Student: The target is a Swiss Army Knife 2H phosphoesterase domain-containing protein from Paenibacillus, possibly just one domain of it: MTWFETKGTITYFETWAIAECPKDIMNYYGHWVYRTHHVKLNKPKFGSHISIIRGEDVDPERKIRFWGKYAHQPLTFAYSNEMGHNAEHYWLPVYSREMERLRTELGLPKDPPFGFHLTLGRIPH

The starting binder is a 124-residue nanobody: DVQLVESGGGLVHPGGSLRLSCAASGRTFSIIIVGWFRQAPGKDREFVAAIYWRDGKTYYADSVQGRFTISRDNDKNSVYLQMNSLKPEDTAVYYCAALAYSSSPSSSSILLYWGRGTQVTVSS

Here is the predicted structure of the unmutated complex.
């Protein structure tokens, strides 16, 4: 298993927070899926991104203090070249202590539901 | 963007009352939460109370629960902090803060906006 380190840019929505990631990561591994698994993935709605917080309830005291604190700032993460997939999606596993700390500052568990990942795309039907 | 202006601070005796106002202007439709914080000399800024813009849910720090009431007036884009049974420990600069969508090209960005503060002094 090989891990690659890079940076994304943090964006906050009302109940979601994401890291916008370099498009070349999603494009490279999306093409790899096409060449090796013969599946042409539908691209994700938000493009190349990692969901840090996914519509989760945050204590309002912590939310007003910390939500948006890192907006538009770079964030370091690592991703694996060992793709995951199921019947609906392909993805890259992601690890980031900075994402874990962003979550715990808001009183959330350090790991989101289903872990951190960079979605490559959805399998078409 | 959102601009916040506090008013209603002043000098009051222990046991007295004050009502703080926070007037919001600009992109007020983008506000999610408005809160009050306070900072006493030599201390860190601390949370006092918050209200959600849409549903009006309220939250209070333990130190003010039962004495302070946060409320809003939709028609005036204003949030109020009614402070009763004031104590010398409540002496601080009170700041209004709003969590809101920014005016950036990405309307998905959320930022925290602060007012300038208003002084509350509780003294014999």
């Amino acid at each position: 298993m090989t891990w690659f380190e890079t940076k994304g840019t943090i964006t906050y929505f009302e109940t979601w927070a994401i890291a916008e990631c370099p498009k070349d990561i999603m494009n490279y591994y999306g093409h790899w899926v096409y060449r090796t698994h013969h599946v042409k993935l539908n691209k994700p709605k938000f493009g190349s991104h990692i969901s840090i917080i996914r519509g989760e309830d945050v204590d309002p005291e912590r939310k007003i203090r910390f939500w948006g604190k890192y907006a538009h700032q770079p964030l370091t993460f690592a991703y694996s070249n060992e793709m995951g997939h199921n019947a609906e999606h392909y993805w890259l596993p992601v690890y980031s202590r900075e994402m874990e700390r962003l979550r715990t500052e808001l009183g959330l568990p350090k790991d989101p539901p289903f872990g951190f990942h960079l979605t490559l795309g959805r399998i078409p039907h | 963007d959102v601009q916040l202006v506090e008013s209603g601070g002043g000098l009051v005796h222990p046991g007295g009352s004050l009502r703080l106002s926070c007037a919001a202007s600009g992109r007020t439709f983008s506000i999610i939460i408005v809160g009050w914080f306070r900072q006493a000399p030599g201390k860190d800024r601390e949370f006092v109370a918050a209200i959600y813009w849409r549903d009006g849910k309220t939250y209070y720090a333990d130190s003010v629960q039962g004495r302070f009431t946060i409320s809003r007036d939709n028609d005036k884009n204003s949030v109020y902090l009614q402070m009763n049974s004031l104590k010398p420990e409540d002496t601080a600069v009170y700041y209004c803060a709003a969590l809101a969508y920014s005016s950036s090209p990405s309307s998905s960005s959320i930022l925290l906006y602060w007012g300038r503060g208003t002084q509350v002094t509780v003294s014999s």

How does it sit on the target?

Tutor: It has no reliably predicted placement. Every structure and every statement about binding here comes from a computed model of the interface, not from a measurement. Residues are numbered sequentially along each chain, not by an antibody scheme.

Student: The first step is Ile110Tyr, in the binder's CDR3 loop. With no settled pose, the isoleucine has no contacts to assign. What happens?

Tutor: The replacement is predicted to strengthen binding, and this becomes the working design. Tyr110 rests against the target's Tyr12, Glu14 and Trp67 and hydrogen-bonds to the Glu14 backbone. Its ring probably suits those aromatic neighbours, and unlike isoleucine it also offers a polar group.

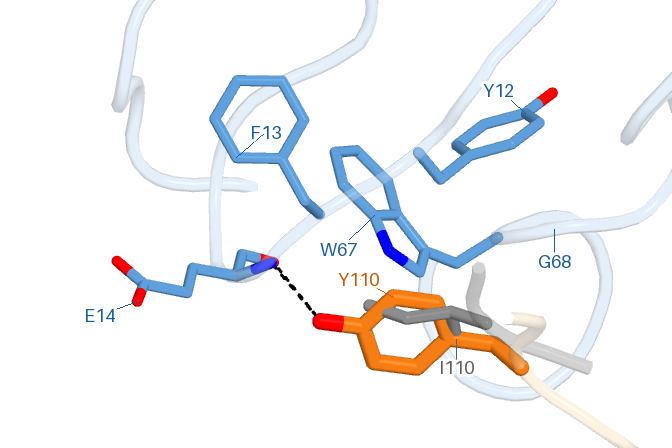
Ile110Tyr, with the old side chain in gray, the new one in orange, and target residues Tyr12, Phe13, Glu14, Trp67 and Gly68 in blue. Throughout, dashed lines are the polar contacts of just the one model drawn; the text follows the consensus of the predictions, so the two can differ.

Student: Leu99, also in CDR3, lies against the target's Lys63 and Trp67. What does Leu99Tyr do?

Tutor: Computed binding goes down sharply, and the nanobody no longer has a dependable pose. Tyrosine may be too long and rigid for the space leucine fills, so Leu99 stays.

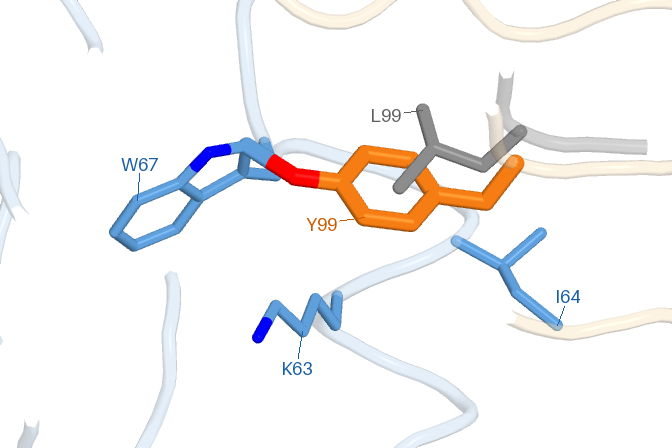
Leu99Tyr beside target residues Lys63, Ile64 and Trp67.

Student: What about Gly35Met with Tyr59Phe? Gly35 in CDR1 grazes target Ile64, and Tyr59 in CDR2 rests on target Pro60.

Tutor: The pair is predicted to destabilize the complex greatly and is dropped. No clear placement remains. Methionine might crowd a spot that had no side chain, or the tyrosine hydroxyl might matter, but this step cannot tell the two apart.

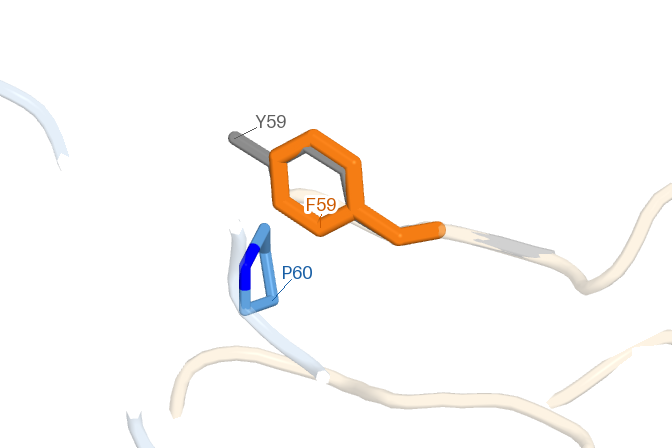
Tyr59Phe, overlaid on the earlier design's pose, with target Pro60.

Student: Next come Asp55Ser and Tyr110Leu. Asp55 in CDR2 has no consistent target contact, while Tyr110 meets the target's Tyr12, Glu14 and Trp67.

Tutor: Computed binding falls a long way below the working design, and the pose becomes uncertain. Leucine has neither a ring nor a hydroxyl, which makes position 110 the likelier cause, though Asp55Ser could contribute.

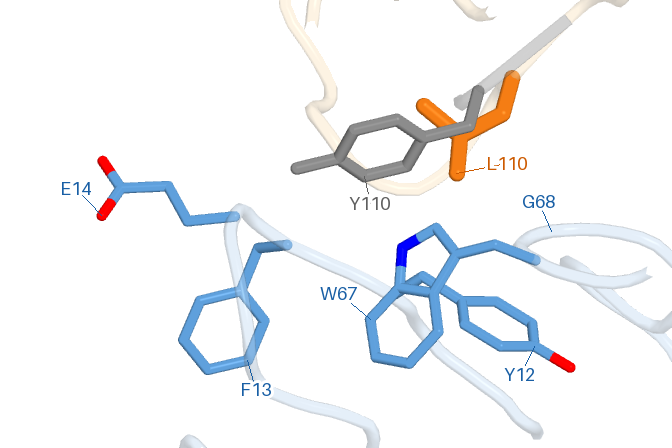
Tyr110Leu among target residues Tyr12, Phe13, Glu14, Trp67 and Gly68.

Student: And Tyr52Leu with Tyr110Ile? Tyr52 in CDR2 brushes the target's Val58, Pro60 and Lys63, and Tyr110 has the same partners as before.

Tutor: Together they are predicted to weaken binding greatly. Isoleucine is back at 110 and, as in the starting design, the placement is unresolved. That fits a need for the tyrosine there, while the effect of Tyr52Leu itself is unknown. Both tyrosines stay.

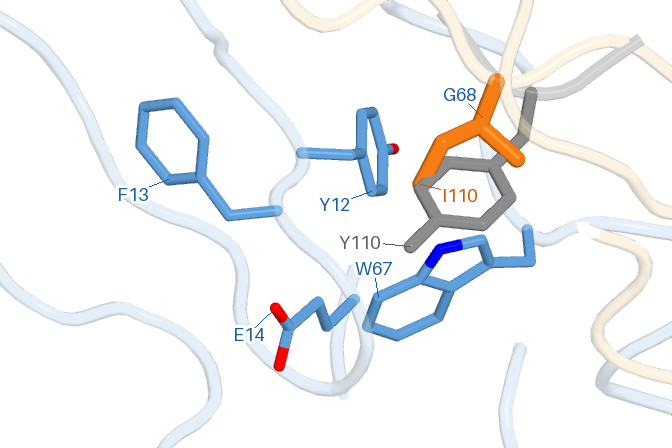
Tyr110Ile with target residues Tyr12, Phe13, Glu14, Trp67 and Gly68.

Student: Ile33 in CDR1 sits against target Pro60 and Ile64, and the backbone of Ser108 in CDR3 hydrogen-bonds to target His72. How do Ile33Leu and Ser108Gly fare?

Tutor: Computed binding goes down, so neither is kept. There is no trustworthy pose to inspect. Leucine's different branching might fit less well, or glycine might loosen CDR3.

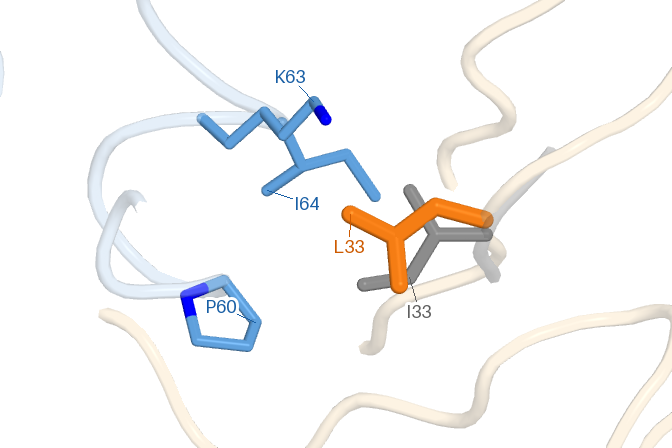
Ile33Leu near target residues Pro60, Lys63 and Ile64.

Student: Another step combines Ile33Thr and Val34Tyr in CDR1. Ile33 contacts target Pro60 and Ile64, and Val34 only just reaches Ile64.

Tutor: This is predicted to destabilize the complex severely, leaving no clear arrangement. Threonine brings a hydroxyl to a nonpolar contact, and tyrosine adds considerable bulk next door. Either could be responsible, and the working design is unchanged.

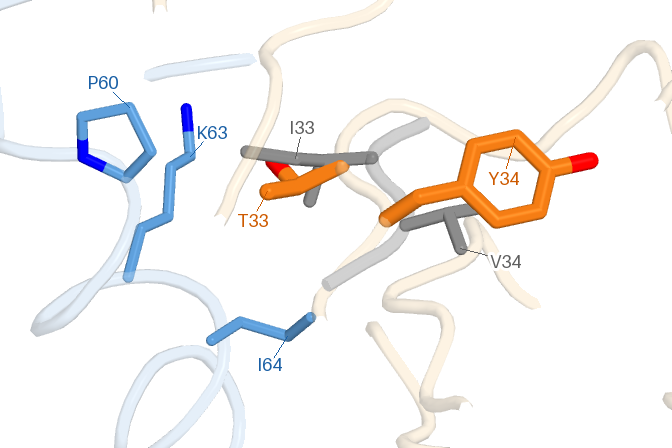
Ile33Thr and Val34Tyr with target residues Pro60, Lys63 and Ile64.

Student: What if Val34, with its light touch on target Ile64, changes alone, as Val34Met?

Tutor: That is predicted to weaken binding, and the pose is again doubtful. So slight a contact hardly explains the loss. Valine, which stays, may support the shape of CDR1 in a way that larger side chains cannot.

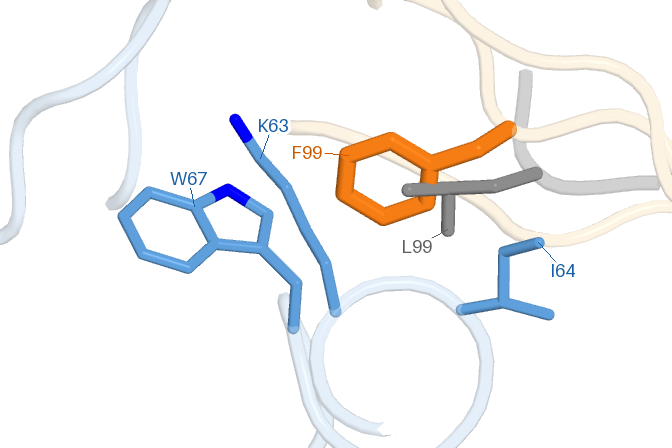
Val34Met next to target Ile64.

Student: Now Leu99Phe and Ser109Tyr, both in CDR3. Leu99 contacts target Lys63 and Trp67, and Ser109 skims target His72.

Tutor: Computed binding drops steeply, with no settled placement, and the pair is set aside. Since tyrosine alone at 99 also costs a great deal, a ring there is the natural suspect. This step cannot judge Ser109Tyr separately.

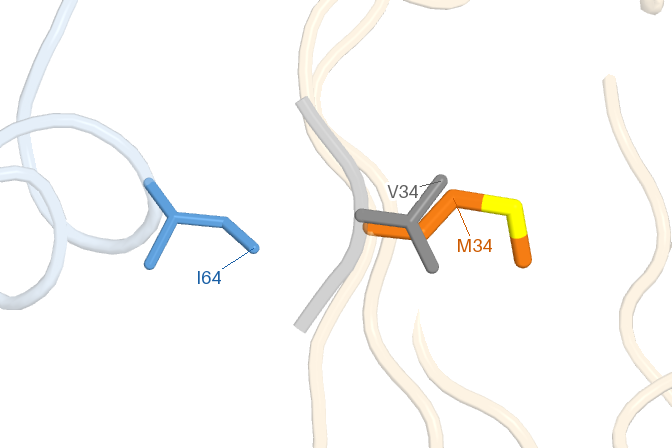
Leu99Phe beside target residues Lys63, Ile64 and Trp67.

Student: How about Tyr110Arg with Leu112Pro? Tyr110 lies on target Tyr12, Glu14 and Trp67, and Leu112 in CDR3 lies on target Ile64 and Arg65.

Tutor: They are predicted to weaken binding greatly and are not carried forward. No new contacts can be assigned. Arginine might seem a match for the target's Glu14, but the tyrosine's hydrogen bond goes to that residue's backbone, not its charged group. Proline could also distort the loop.

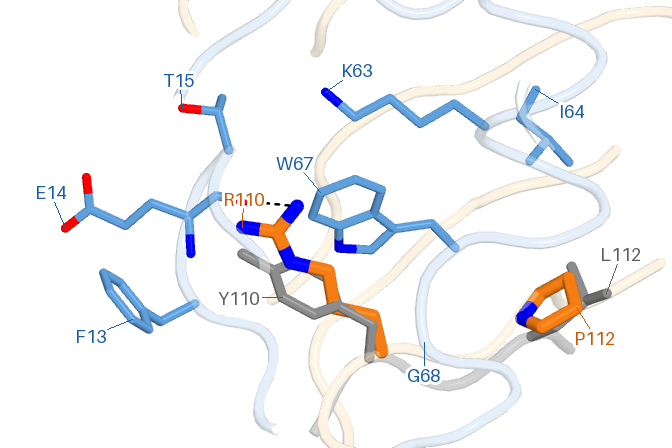
Tyr110Arg and Leu112Pro with target residues including Glu14, Ile64 and Trp67.

Student: Then Ile33Val with Leu112Asp. Ile33 touches target Pro60 and Ile64, and Leu112 touches target Ile64 and Arg65.

Tutor: Computed binding is about level, so the working design stays. Val33 keeps Ile64 but loses Pro60, and Asp112 only grazes leucine's partners. Elsewhere, the binder's Ala50 and Tyr52 settle against target Pro60, and its Ser108 against target Tyr12. Those gains may offset the losses.

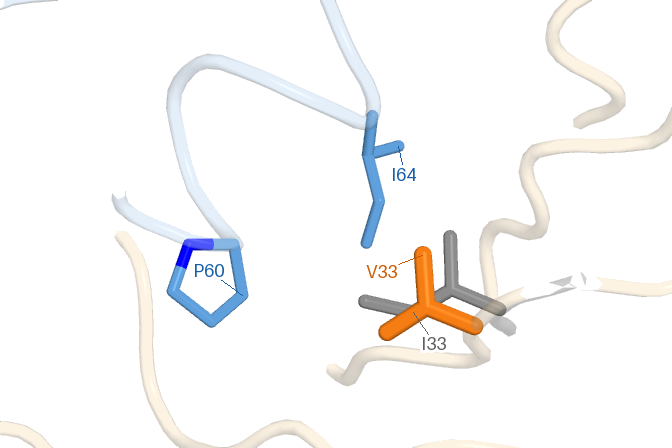
Ile33Val with target residues Pro60 and Ile64.

Student: What does Leu112Gln do alone, replacing that same leucine against target Ile64 and Arg65?

Tutor: It is predicted to stabilize the complex and joins Tyr110 in the working design. Gln112 hydrogen-bonds to the backbone of target Trp67. Its neutral amide probably reaches a polar group that leucine cannot bond with and the shorter, charged aspartate suits less well.

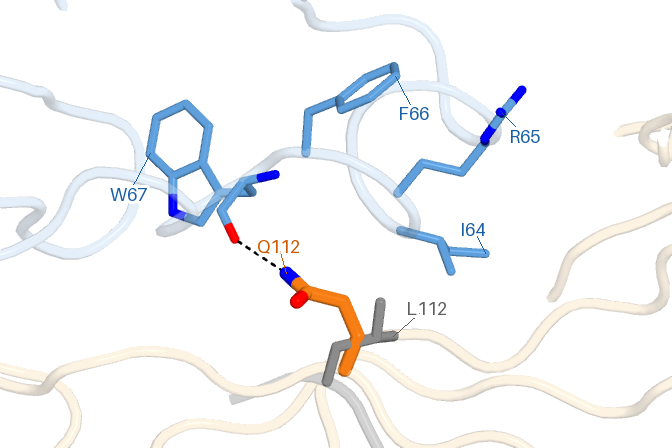
Leu112Gln alongside target residues Ile64, Arg65, Phe66 and Trp67.

Student: Tyr110 now contacts target Tyr12, Trp67 and Gly68, and still bonds to the Glu14 backbone. What follows from Tyr110Glu?

Tutor: Computed binding goes far down, and no reliable pose emerges. This single replacement isolates the value of the tyrosine, which stays. Glutamate removes the ring and would put a negative charge near the target's Glu14, both plausibly costly.

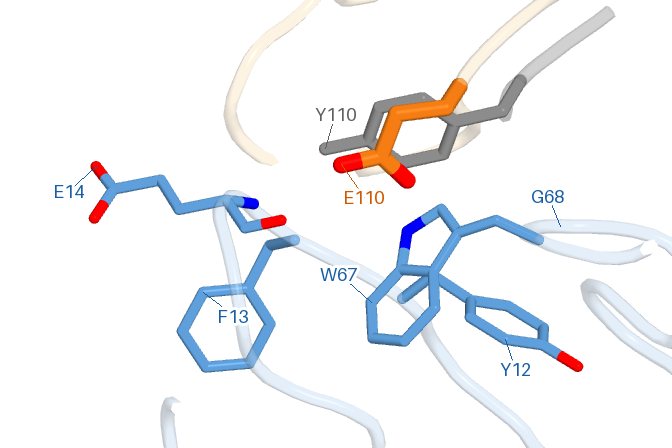
Tyr110Glu among target residues Tyr12, Phe13, Glu14, Trp67 and Gly68.

Student: Next are Tyr101Arg and Pro105Ser in CDR3. Tyr101 has no persistent target contact, and Pro105 lightly touches target Glu14.

Tutor: Computed binding goes up, and both enter the working design. Neither new residue holds a steady contact with the target, and Tyr110 loses its contact with target Gly68, so the contacts do not explain the gain. Neither replacement can take the credit alone.

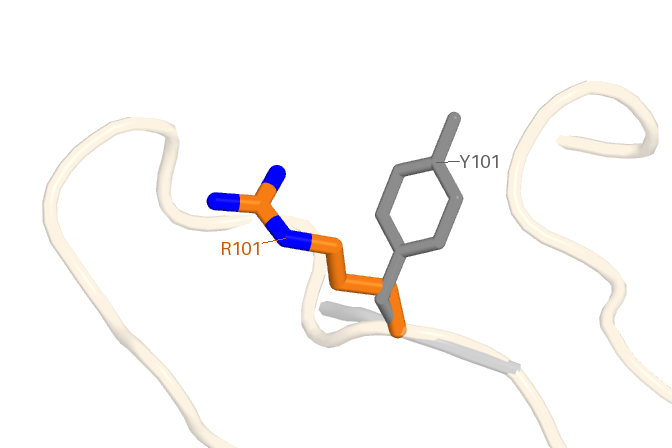
Tyr101Arg, with no target residue near enough to draw.

Student: What about Ser107Gly with Ser109Tyr? In the working design, Ser107 in CDR3 has no regular target partner, and Ser109 hydrogen-bonds to target His72.

Tutor: The pair is predicted to strengthen binding and is carried forward. Tyr109 lies against target Ala71 and His72, and Gly107 brushes His72, although a backbone-to-backbone hydrogen bond between binder Ser108 and target Tyr12 is lost. The ring may cover more surface while glycine lets the loop adjust, but their shares cannot be separated. This also points toward Leu99Phe as the trouble in the earlier pairing with Ser109Tyr, though the surrounding sequence differs.

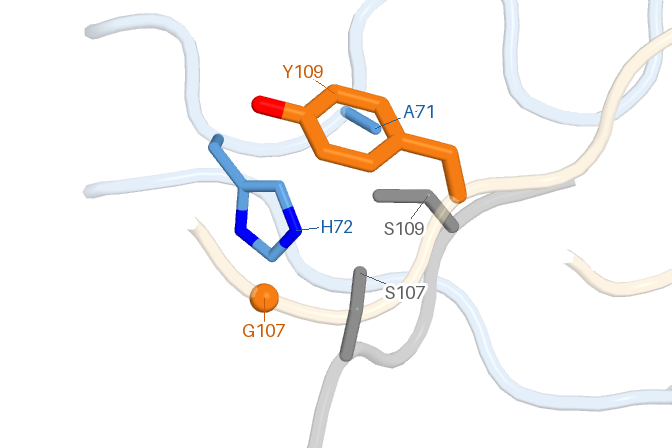
Ser109Tyr and Ser107Gly with target residues Ala71 and His72.

Student: And Leu99Thr, where leucine rests on target Lys63 and Trp67?

Tutor: It is predicted to destabilize the complex greatly, with no dependable placement. Threonine is smaller and more polar, so it probably leaves the space underfilled. Taken with the tyrosine and phenylalanine variants, this suggests that position 99 needs leucine's size and shape as well as its nonpolar character.

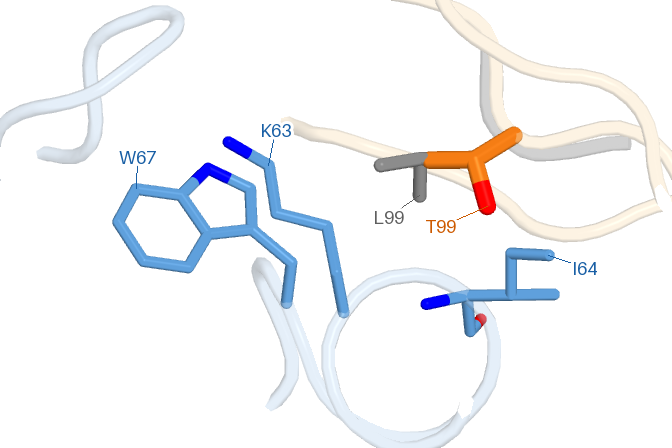
Leu99Thr, overlaid on the earlier design's pose, with target residues Lys63, Ile64 and Trp67.

Student: Which design comes out best overall?

Tutor: The one carrying Tyr101Arg, Pro105Ser, Ser107Gly, Ser109Tyr, Ile110Tyr and Leu112Gln: DVQLVESGGGLVHPGGSLRLSCAASGRTFSIIIVGWFRQAPGKDREFVAAIYWRDGKTYYADSVQGRFTISRDNDKNSVYLQMNSLKPEDTAVYYCAALARSSSSSGSYYLQYWGRGTQVTVSS

Its computed binding is far above that of the starting design, and its interface is predicted with confidence.

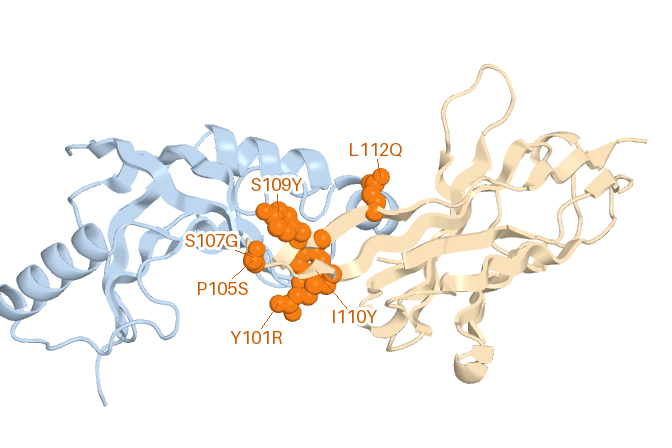
The whole final complex, with the target in pale blue, the binder in pale orange, and side chains that differ from the start as orange spheres.

Student: So what does this target want from a binder?

Tutor: The predictions favor a CDR3 built around tyrosine at 110, which in the final complex contacts target Tyr12, Phe13, Glu14 and Trp67 and bonds to the Glu14 backbone. They favor leucine at 99, against target Lys63 and Trp67, and glutamine at 112, which now bonds to the backbone of target Ile64 and leans on Arg65. Tyrosine at 109, accompanied by glycine at 107, covers target Ala71 and His72, while the binder's Ser108 backbone bonds to that histidine.

Nonpolar and aromatic side chains complete the modelled interface. The binder's Ile33 meets target Pro60 and Ile64, and its Tyr59 also meets Pro60. Three binder positions that no step varies also take part: Ile32 lies on target Glu14, and framework Phe37 and Phe47 lie on target Glu61, with Phe37 reaching Ile64 and Arg65 too.

The predictions argue against giving up Tyr110 for an aliphatic or charged residue, putting a ring or a small polar residue at 99, and enlarging Val34. Methionine at 35 and proline at 112 also warrant caution, though each appears only alongside another replacement.